Engineer: Here is the target, an mRNA interferase toxin of the RelE/StbE family from Duganella: MNARWTRRAAQDRKSLFDYIEQRSVEGAISTDEEIRKMATLIADFPHLGHQGRVSGTFEFDITKQIVLVYRLRPRLQVVEFLRVIHTRRDFP
And here is the starting antibody, VH and VL, numbered sequentially along each chain: VH: EVQLVESGGVLVKPGGSLKLSCAASGFTFSSYLMSWVRQTPEKRLEWVATINKAGDTTYYTDDVKGRFTVSRDNARNNLFLQMSHLRSEDTGIYYCSREQGSMGFDFWGRGTTLTVSS VL: DIQMTQSPTSLSVSVGETVTITCRISENVNNGVAWYQQKEGKSPQLLVYAGSYLADGVPSRFSGSGSGTQYSLKINSLQSEDFGNYYCQHRLGPSTTFGGGTKVEIK

Predicted complex (target, then binder):
């Protein structure tokens, strides 16, 4: 499938990068590399994620702290990335 | 028109080696995951191997790990399966197939028959 | 290792009957299920992908359904060209498994 990033997911990804970069530039780069790598893997194997908290979505744990949220558009051959969530920051 | 044409299946003695080929045409070969699937004489379908679009990551069923190597030449639109230490249970029809995400194996070649027998 | 149990193993049916084939899977595969038809002497052909989507050119008498660990292929009003072998497949990740097959033959 082809990966598509929503505006919100792209904003999440940038916000996460900026947050980590304040503490470690190397950590920010490494984390963003992992996000890109896993997004590519999900585009090849879209059913890897578990059922998401929102009906019709899937979730894949990048790390214990970072969750990638996506949905499948099979007729369009698109994996649509909806959110990049930092669980300790973005979940109560 | 999408075409996948397998070749190289023959009779081989146990312990032997063989390389299968699959020629692809009618589509952008480098845009697809490619797989080998075999069909046993009992008509069971068994996934053998998958290679990613770039050809740098390969996946194998446990039964063939260390004996089989899948590769691709994106410049020439060819998929390959190098097999060694062949066993009688490797006997079957070997299909190459393409895959795109959750579409399953949407196109299969006609197959090439491998017989491993003494 | 994800195991798939496809049932029934064979069916003897007449044209016009409704057929249901079931695939039970040892783990939740998140709708990563496909169905294939193989006619005698031919390679498999994709019928259904992602649990319920019909492949291009597949007649609407075919339908896929299910979720989690159980999926079904249904053939409404079976036609003479529908006799053959049917296989389910899961692809959760890089590894994939096919069901044991169902032979659908003339009664």
How does it sit?

Analyst: Both chains share a patch of the target centered on F45, H47 and L48. From VH, L33 packs against D44 and F45, Y59 against F45, S102 against H47, and Q100 and M103 against Q77. From VL, N30 uses its side chain to hydrogen-bond the target's backbone at H47 and G49, and the backbones of N30 and G32 also bond to H47. L92 packs on H47 and pairs backbone to backbone with L48, R91 and P94 rest on F45, and Y49 and Y53 lie against P74. All of this is modelled: whether a change strengthens or weakens binding is a computed prediction that no experiment has confirmed.

Engineer: Start with the third light-chain loop, CDR-L3. What does P to W at position 94 in VL do?

Analyst: Predicted binding is unchanged, so the starting design remains the template. P94 packs on the target's F45, and W94 does too. The backbone bond between L92 and L48 disappears from the model, yet the ranking holds. Probably one flat, greasy surface against F45 substitutes for another.

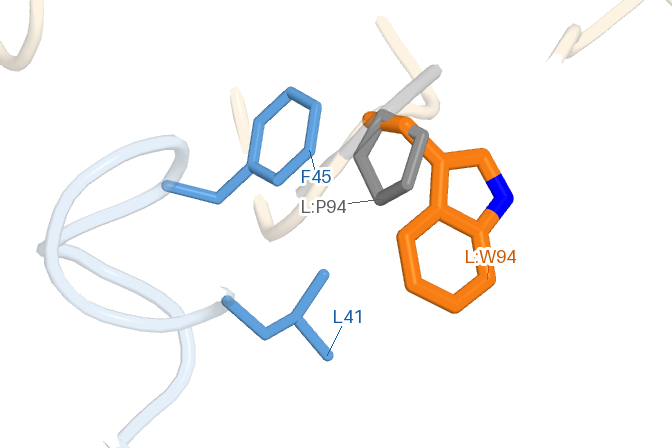
P to W at position 94 in VL, with the old side chain gray, the new one orange and the target's L41 and F45 blue. Each close-up shows one of several predicted models, with close polar atoms joined by dashes; the text follows the consensus of the predictions, so the two can differ.

Engineer: Next, two mutations together: M to H at position 103 in VH, in CDR-H3, and Y to I at position 49 in VL, a framework residue.

Analyst: This design ranks worse, and the template stays. M103 packs on the target's Q77, while H103 moves to P74. Y49 packs on P74, but I49 has no lasting contact, and neighboring Y53 lets go of P74 and R75. K53 in VH gains a side-chain bond to the backbone of M1, which doesn't rescue the ranking. The pair can't be separated here.

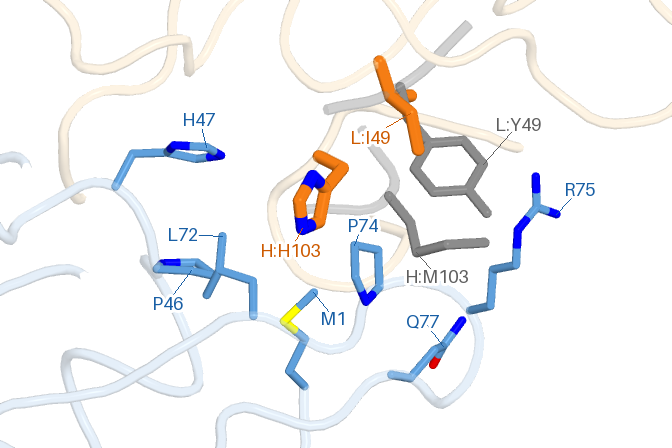
M to H at position 103 in VH and Y to I at position 49 in VL, with the target's M1, P46, H47, L72, P74, R75 and Q77.

Engineer: Back on the starting design, L to R at position 33 in VH, in CDR-H1. That puts a positive charge near D44.

Analyst: The mutation is predicted to be harmless, no more. L33 packs on D44 and F45. R33 still packs on F45, and its side chain hydrogen-bonds the backbone of D44, with no salt bridge to the acid itself. A polar contact seems to replace a greasy one at no net gain, so L33 stays.

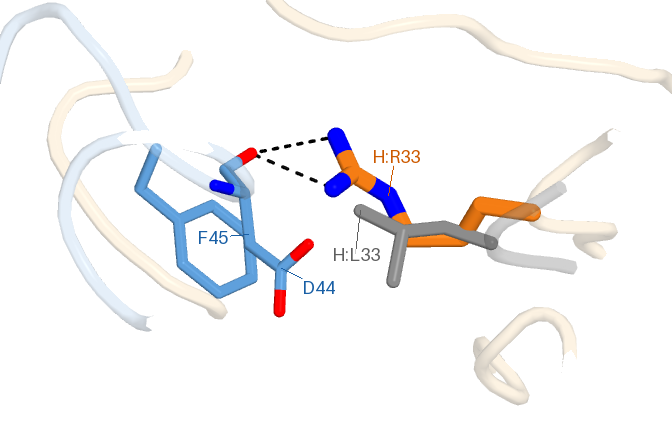
L to R at position 33 in VH, with the target's D44 and F45.

Engineer: Return to position 94 in VL, this time P to L. Leucine is greasy as well.

Analyst: Computed binding goes down sharply. P94 rests on F45, but with L94 the model no longer settles on a dependable placement, so there is no new contact to interpret. Greasiness alone evidently isn't enough here. Leucine lacks both proline's rigidity and tryptophan's broad ring, which may matter, though the contacts can't show it. The template keeps P94.

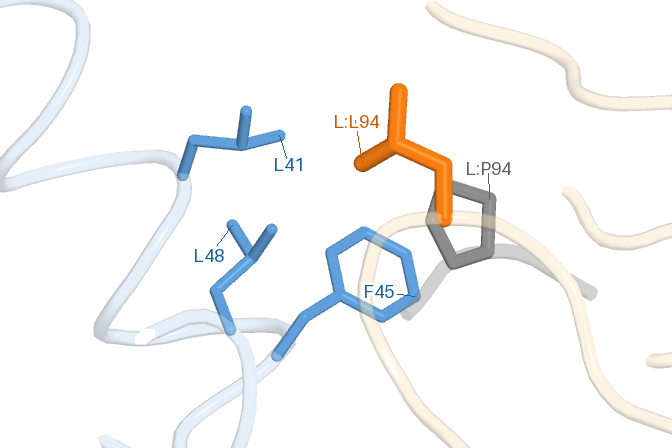
P to L at position 94 in VL, with the target's L41, F45 and L48.

Engineer: In CDR-H3, what about S to T at position 102 in VH, a gain of one methyl group?

Analyst: No real change in the ranking. S102 packs on H47, and T102 reaches M1 and P46 as well. Meanwhile Y49 in VL loses its contact with P74. The small gain in packing may be offset by that loss, and S102 remains in the template.

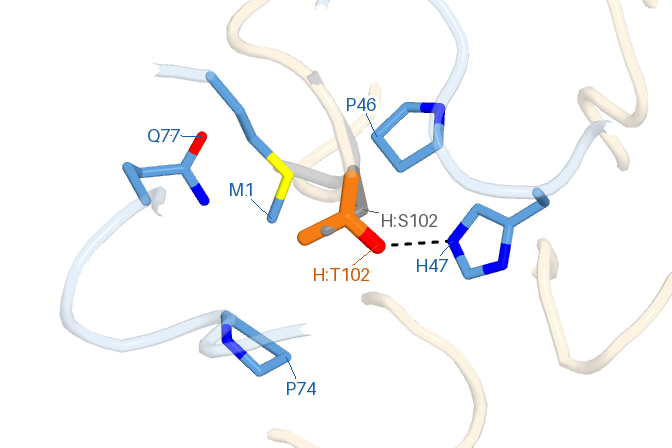
S to T at position 102 in VH, with the target's M1, P46, H47, P74 and Q77.

Engineer: Now a double mutation in VL: G to R at position 32, in CDR-L1, with P to L at position 94.

Analyst: The pair is computed to be strongly unfavorable. G32 gives a backbone hydrogen bond to H47 and P94 packs on F45; with both replaced, neither residue is placed reliably. L94 alone already brings a large drop, so this design can't tell us what R32 adds. Neither mutation is carried forward.

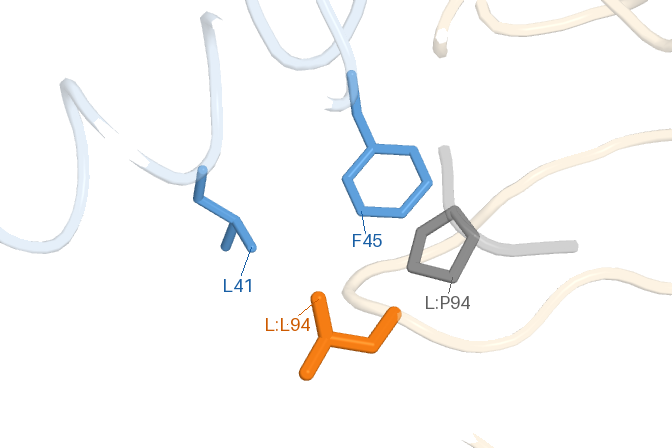
P to L at position 94 in VL, from the design that also carries G to R at position 32, with the target's L41 and F45.

Engineer: Y to L at position 49 in VL, then, without any partner?

Analyst: It ranks worse, and Y49 stays. The tyrosine packs on P74, whereas L49 hardly meets it, and Y53 loses R75. In VH, K53 gains a bond to the backbone of M1 and M103 gains packing on P74, but the prediction still falls. Losing the aromatic ring is a plausible cause. It can't simply be the P74 contact, because the T102 design lost that too and held its rank.

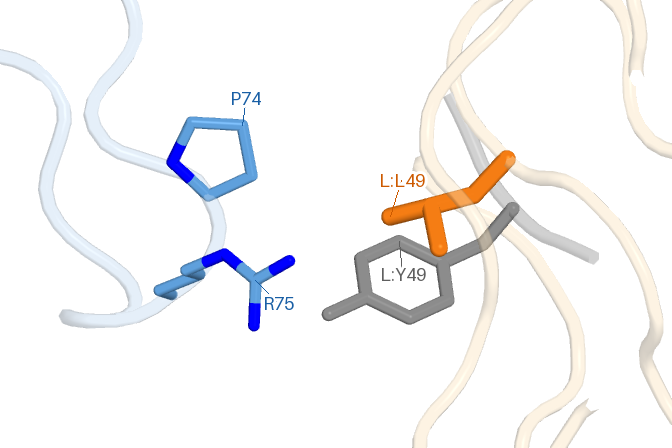
Y to L at position 49 in VL, with the target's P74 and R75.

Engineer: G to A at position 101 in VH, in the middle of CDR-H3?

Analyst: Predicted binding is the same as the template's, which doesn't change. G101 only grazes the target. A101 packs on M1, D44 and P46, and its backbone bonds to Q77, while N30 in VL gains packing on H50. Against that, M103 lets go of Q77, and Y49 and Y53 let go of P74. The gains and losses appear to cancel.

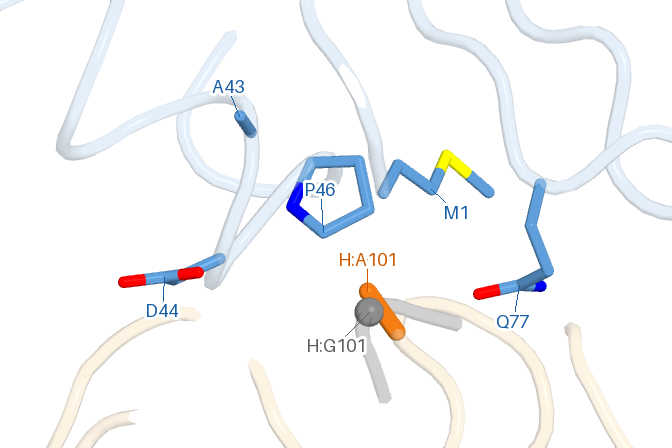
G to A at position 101 in VH, with the target's M1, A43, D44, P46 and Q77.

Engineer: G to L at position 32 in VL, on its own this time.

Analyst: This one is predicted to be harmful. G32 has no side chain, and its backbone hydrogen-bonds H47. L32 can't be placed with any confidence, so the fate of that bond is unclear. My inference is that the spot has little room for a side chain. The glycine is retained.

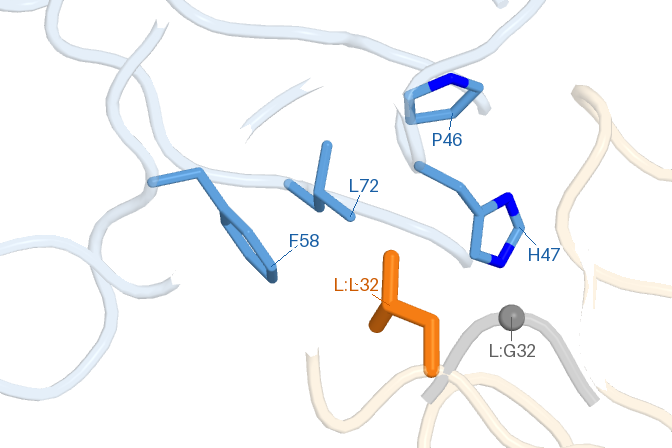
G to L at position 32 in VL, with the target's P46, H47, F58 and L72.

Engineer: In CDR-L3, R to S at position 91 in VL gives up a long, charged side chain.

Analyst: And the ranking doesn't move. R91 packs on F45, while S91 makes only a faint contact with H47. The arginine's packing therefore seems to contribute little in this setting, perhaps because F45 offers its charge no partner. R91 remains in the template.

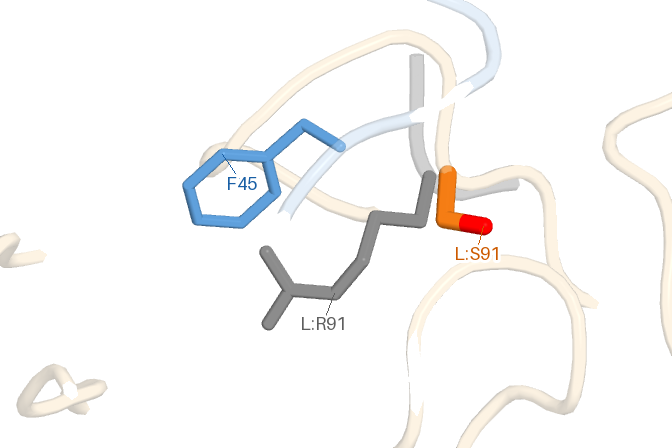
R to S at position 91 in VL, with the target's F45.

Engineer: M to L at position 103 in VH swaps one greasy side chain for another.

Analyst: It is a neutral change by the prediction. M103 packs on Q77, and so does L103. Similar size and similar polarity would explain the tie, and the template continues with M103.

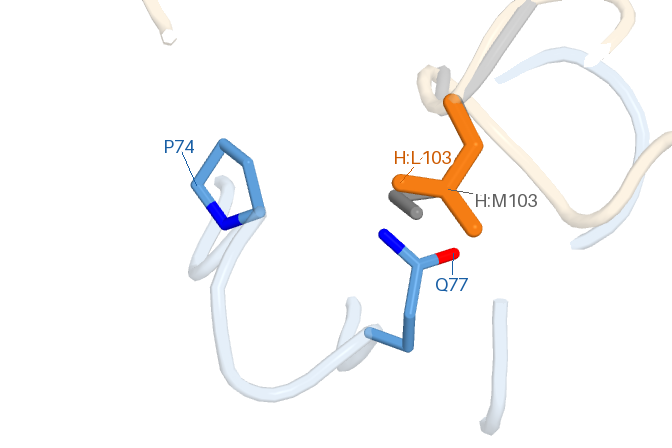
M to L at position 103 in VH, with the target's P74 and Q77.

Engineer: Y to T at position 53 in VL, in CDR-L2. That takes away an aromatic ring at the edge.

Analyst: Computed binding stays level. Y53 packs on P74 and R75, T53 has no stable contact, and Y49 drops P74 too. Losing all of that without a penalty suggests that this edge adds little to the predicted binding. Y53 is kept, since nothing was gained.

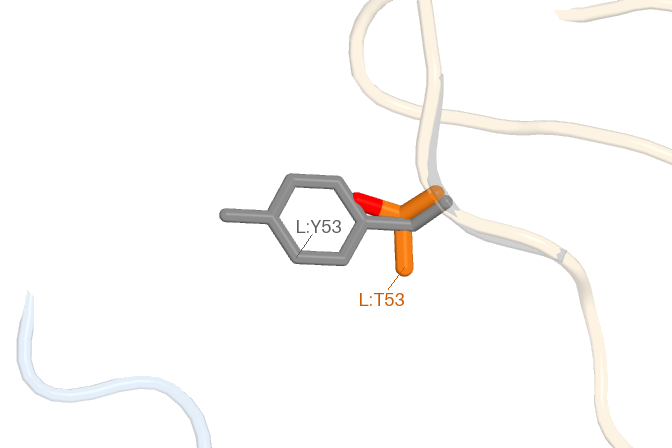
Y to T at position 53 in VL, with the old binder laid onto the new pose and no target residue close enough to be drawn.

Engineer: Another pair: M to K at position 103 in VH with P to I at position 94 in VL.

Analyst: The design ranks far worse. M103 packs on Q77 and P94 on F45, and neither replacement is confidently positioned. The blame can't be divided, although I94, like L94, is a branched, greasy residue in proline's place. Both originals stay.

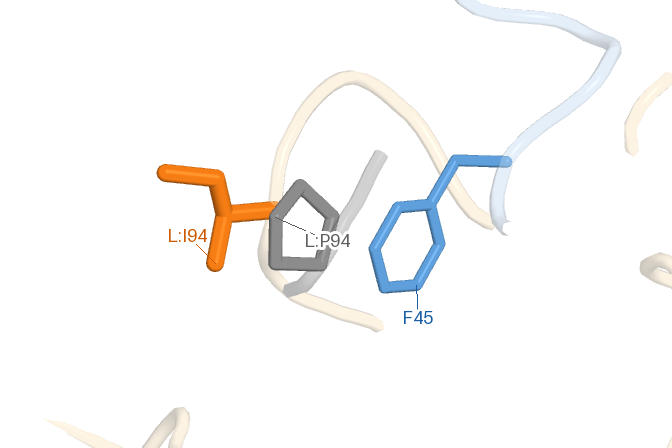
P to I at position 94 in VL, with the variant laid onto the earlier design's pose and the target's F45.

Engineer: And G to S at position 101 in VH together with G to K at position 32 in VL?

Analyst: Together they are predicted to be very harmful, and the template is untouched. G101 merely brushes the target, while G32 bonds to H47 through its backbone. Neither S101 nor K32 gets a trustworthy placement. K32 is a reasonable suspect, since L32 alone also hurts, but S101 isn't tested by itself.

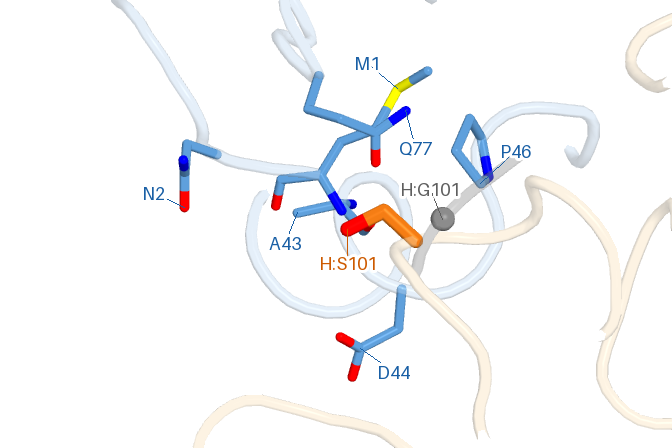
G to S at position 101 in VH, with the variant laid onto the earlier design's pose and the target's M1, N2, A43, D44, P46 and Q77.

Engineer: Position 102 in VH again, now S to W, a much larger step than threonine.

Analyst: Predicted binding is improved, and W102 enters the template. S102 touches only H47. W102 packs on M1, P46, H47 and L72, and its backbone hydrogen-bonds H47. M103 loses Q77, and Y49 and Y53 lose P74, so the footprint shifts. The likely reason is that a broad aromatic side chain covers this mostly greasy patch in a way threonine can't.

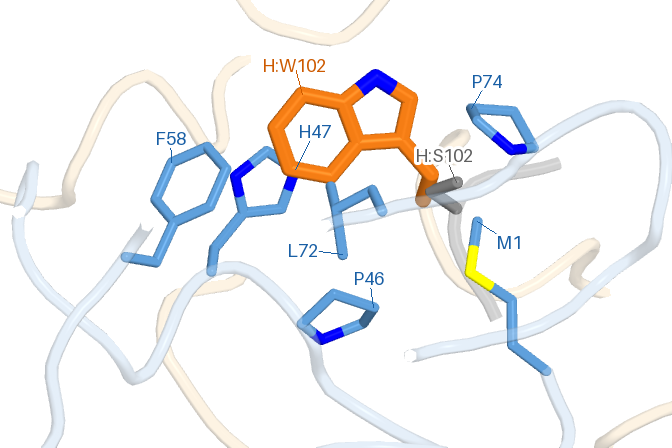
S to W at position 102 in VH, with the target's M1, P46, H47, F58, L72 and P74.

Engineer: With W102 in place, take two more: E to F at position 99 in VH, in CDR-H3, and R to Y at position 91 in VL.

Analyst: The pair is computed to be highly favorable, and both mutations are carried forward. E99 has no lasting contact, while F99 packs on F45. R91 packs on F45, while Y91 turns to H47, and L92 gains packing on H47. Two aromatic rings replacing two charged side chains should suit F45 and H47. How much each contributes is unknown, because neither is tried alone.

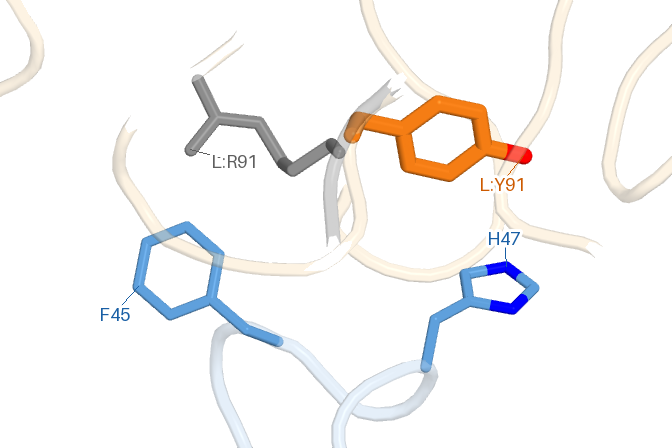
R to Y at position 91 in VL, from the design that also carries E to F at position 99 in VH, with the target's F45 and H47.

Engineer: On that new template, L to R at position 92 in VL. It looks odd to put a charge where a greasy residue is packing.

Analyst: Yet the design ranks better, and R92 joins the template. L92 packs on H47 and L48, and R92 keeps both contacts while also pairing backbone to backbone with L48. Next to it, the side chain of N30 now bonds the backbone of L48, and N30 packs on G49. Arginine's long carbon chain can pack while its charge stays in water, which may be why nothing is lost.

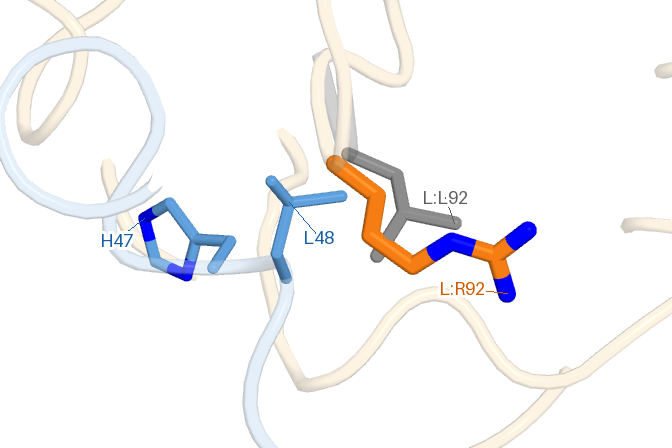
L to R at position 92 in VL, with the target's H47 and L48.

Engineer: One residue along, G to P at position 93 in VL?

Analyst: Predicted binding is much reduced, so G93 stays. G93 barely meets F45 and L48. P93 packs on both, and K53 in VH even forms a salt bridge with D44, but R92 loses its backbone bond to L48. That loss alone is a weak explanation, since the W94 design tolerated the same one. Proline's stiffness may also strain the loop.

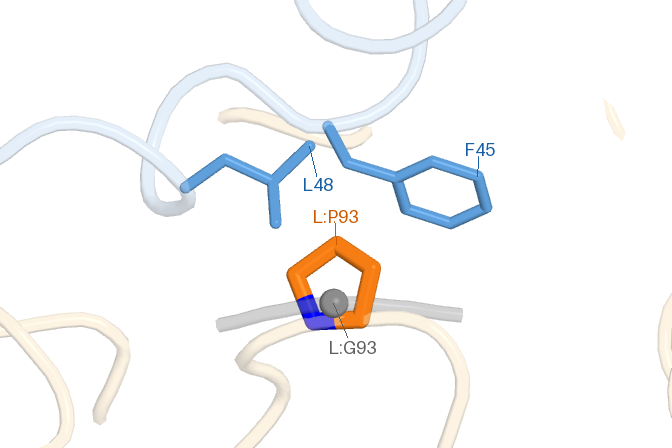
G to P at position 93 in VL, with the target's F45 and L48.

Engineer: Which design stands as the best, then?

Analyst: The one carrying F99 and W102 in VH, and Y91 and R92 in VL. It ranks far better than the start by prediction: VH: EVQLVESGGVLVKPGGSLKLSCAASGFTFSSYLMSWVRQTPEKRLEWVATINKAGDTTYYTDDVKGRFTVSRDNARNNLFLQMSHLRSEDTGIYYCSRFQGWMGFDFWGRGTTLTVSS VL: DIQMTQSPTSLSVSVGETVTITCRISENVNNGVAWYQQKEGKSPQLLVYAGSYLADGVPSRFSGSGSGTQYSLKINSLQSEDFGNYYCQHYRGPSTTFGGGTKVEIK
Its modelled interface is well defined. W102 now also packs on P74, K53 bonds to N2 and to the backbone of M1, and Q100 bonds to Q77.

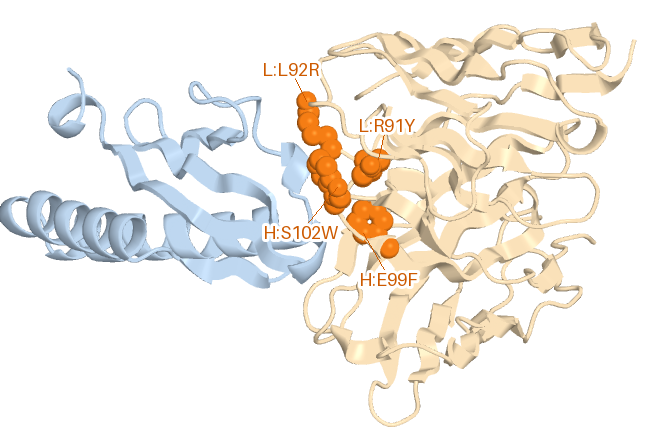
The whole final complex, with the target pale blue, the binder pale orange and the side chains that differ from the start shown as orange spheres.

Engineer: What does this target want from a binder?

Analyst: The predictions favor aromatic cover over its greasy surface. At position 102 in VH, a large ring that spans M1, P46, H47 and L72 is preferred; threonine there is merely neutral. F99 in VH and Y91 in VL go with a large gain, though only as a pair, and serine at 91 changes nothing in the original setting.

Around H47 to G49, polar groups that meet the target's backbone look valuable. N30 in VL does this throughout and is never mutated, so its worth is inferred from contacts alone. R92 in VL combines packing with a backbone bond.

Some positions seem to need their shape. Keep glycine at 32 in VL, where leucine hurts and the larger charged residues appear only in poor pairs. Keep glycine at 93, where proline is costly. At 94, proline or tryptophan is accepted, leucine is not, and isoleucine is doubtful because it was only tried with K103. Tyrosine at 49 is the safer choice over leucine, and probably over isoleucine.

Elsewhere there is latitude: R33, A101 and L103 in VH and T53 in VL are each neutral alone. And don't judge by contacts only, since P93 adds packing and a salt bridge and still ranks far worse.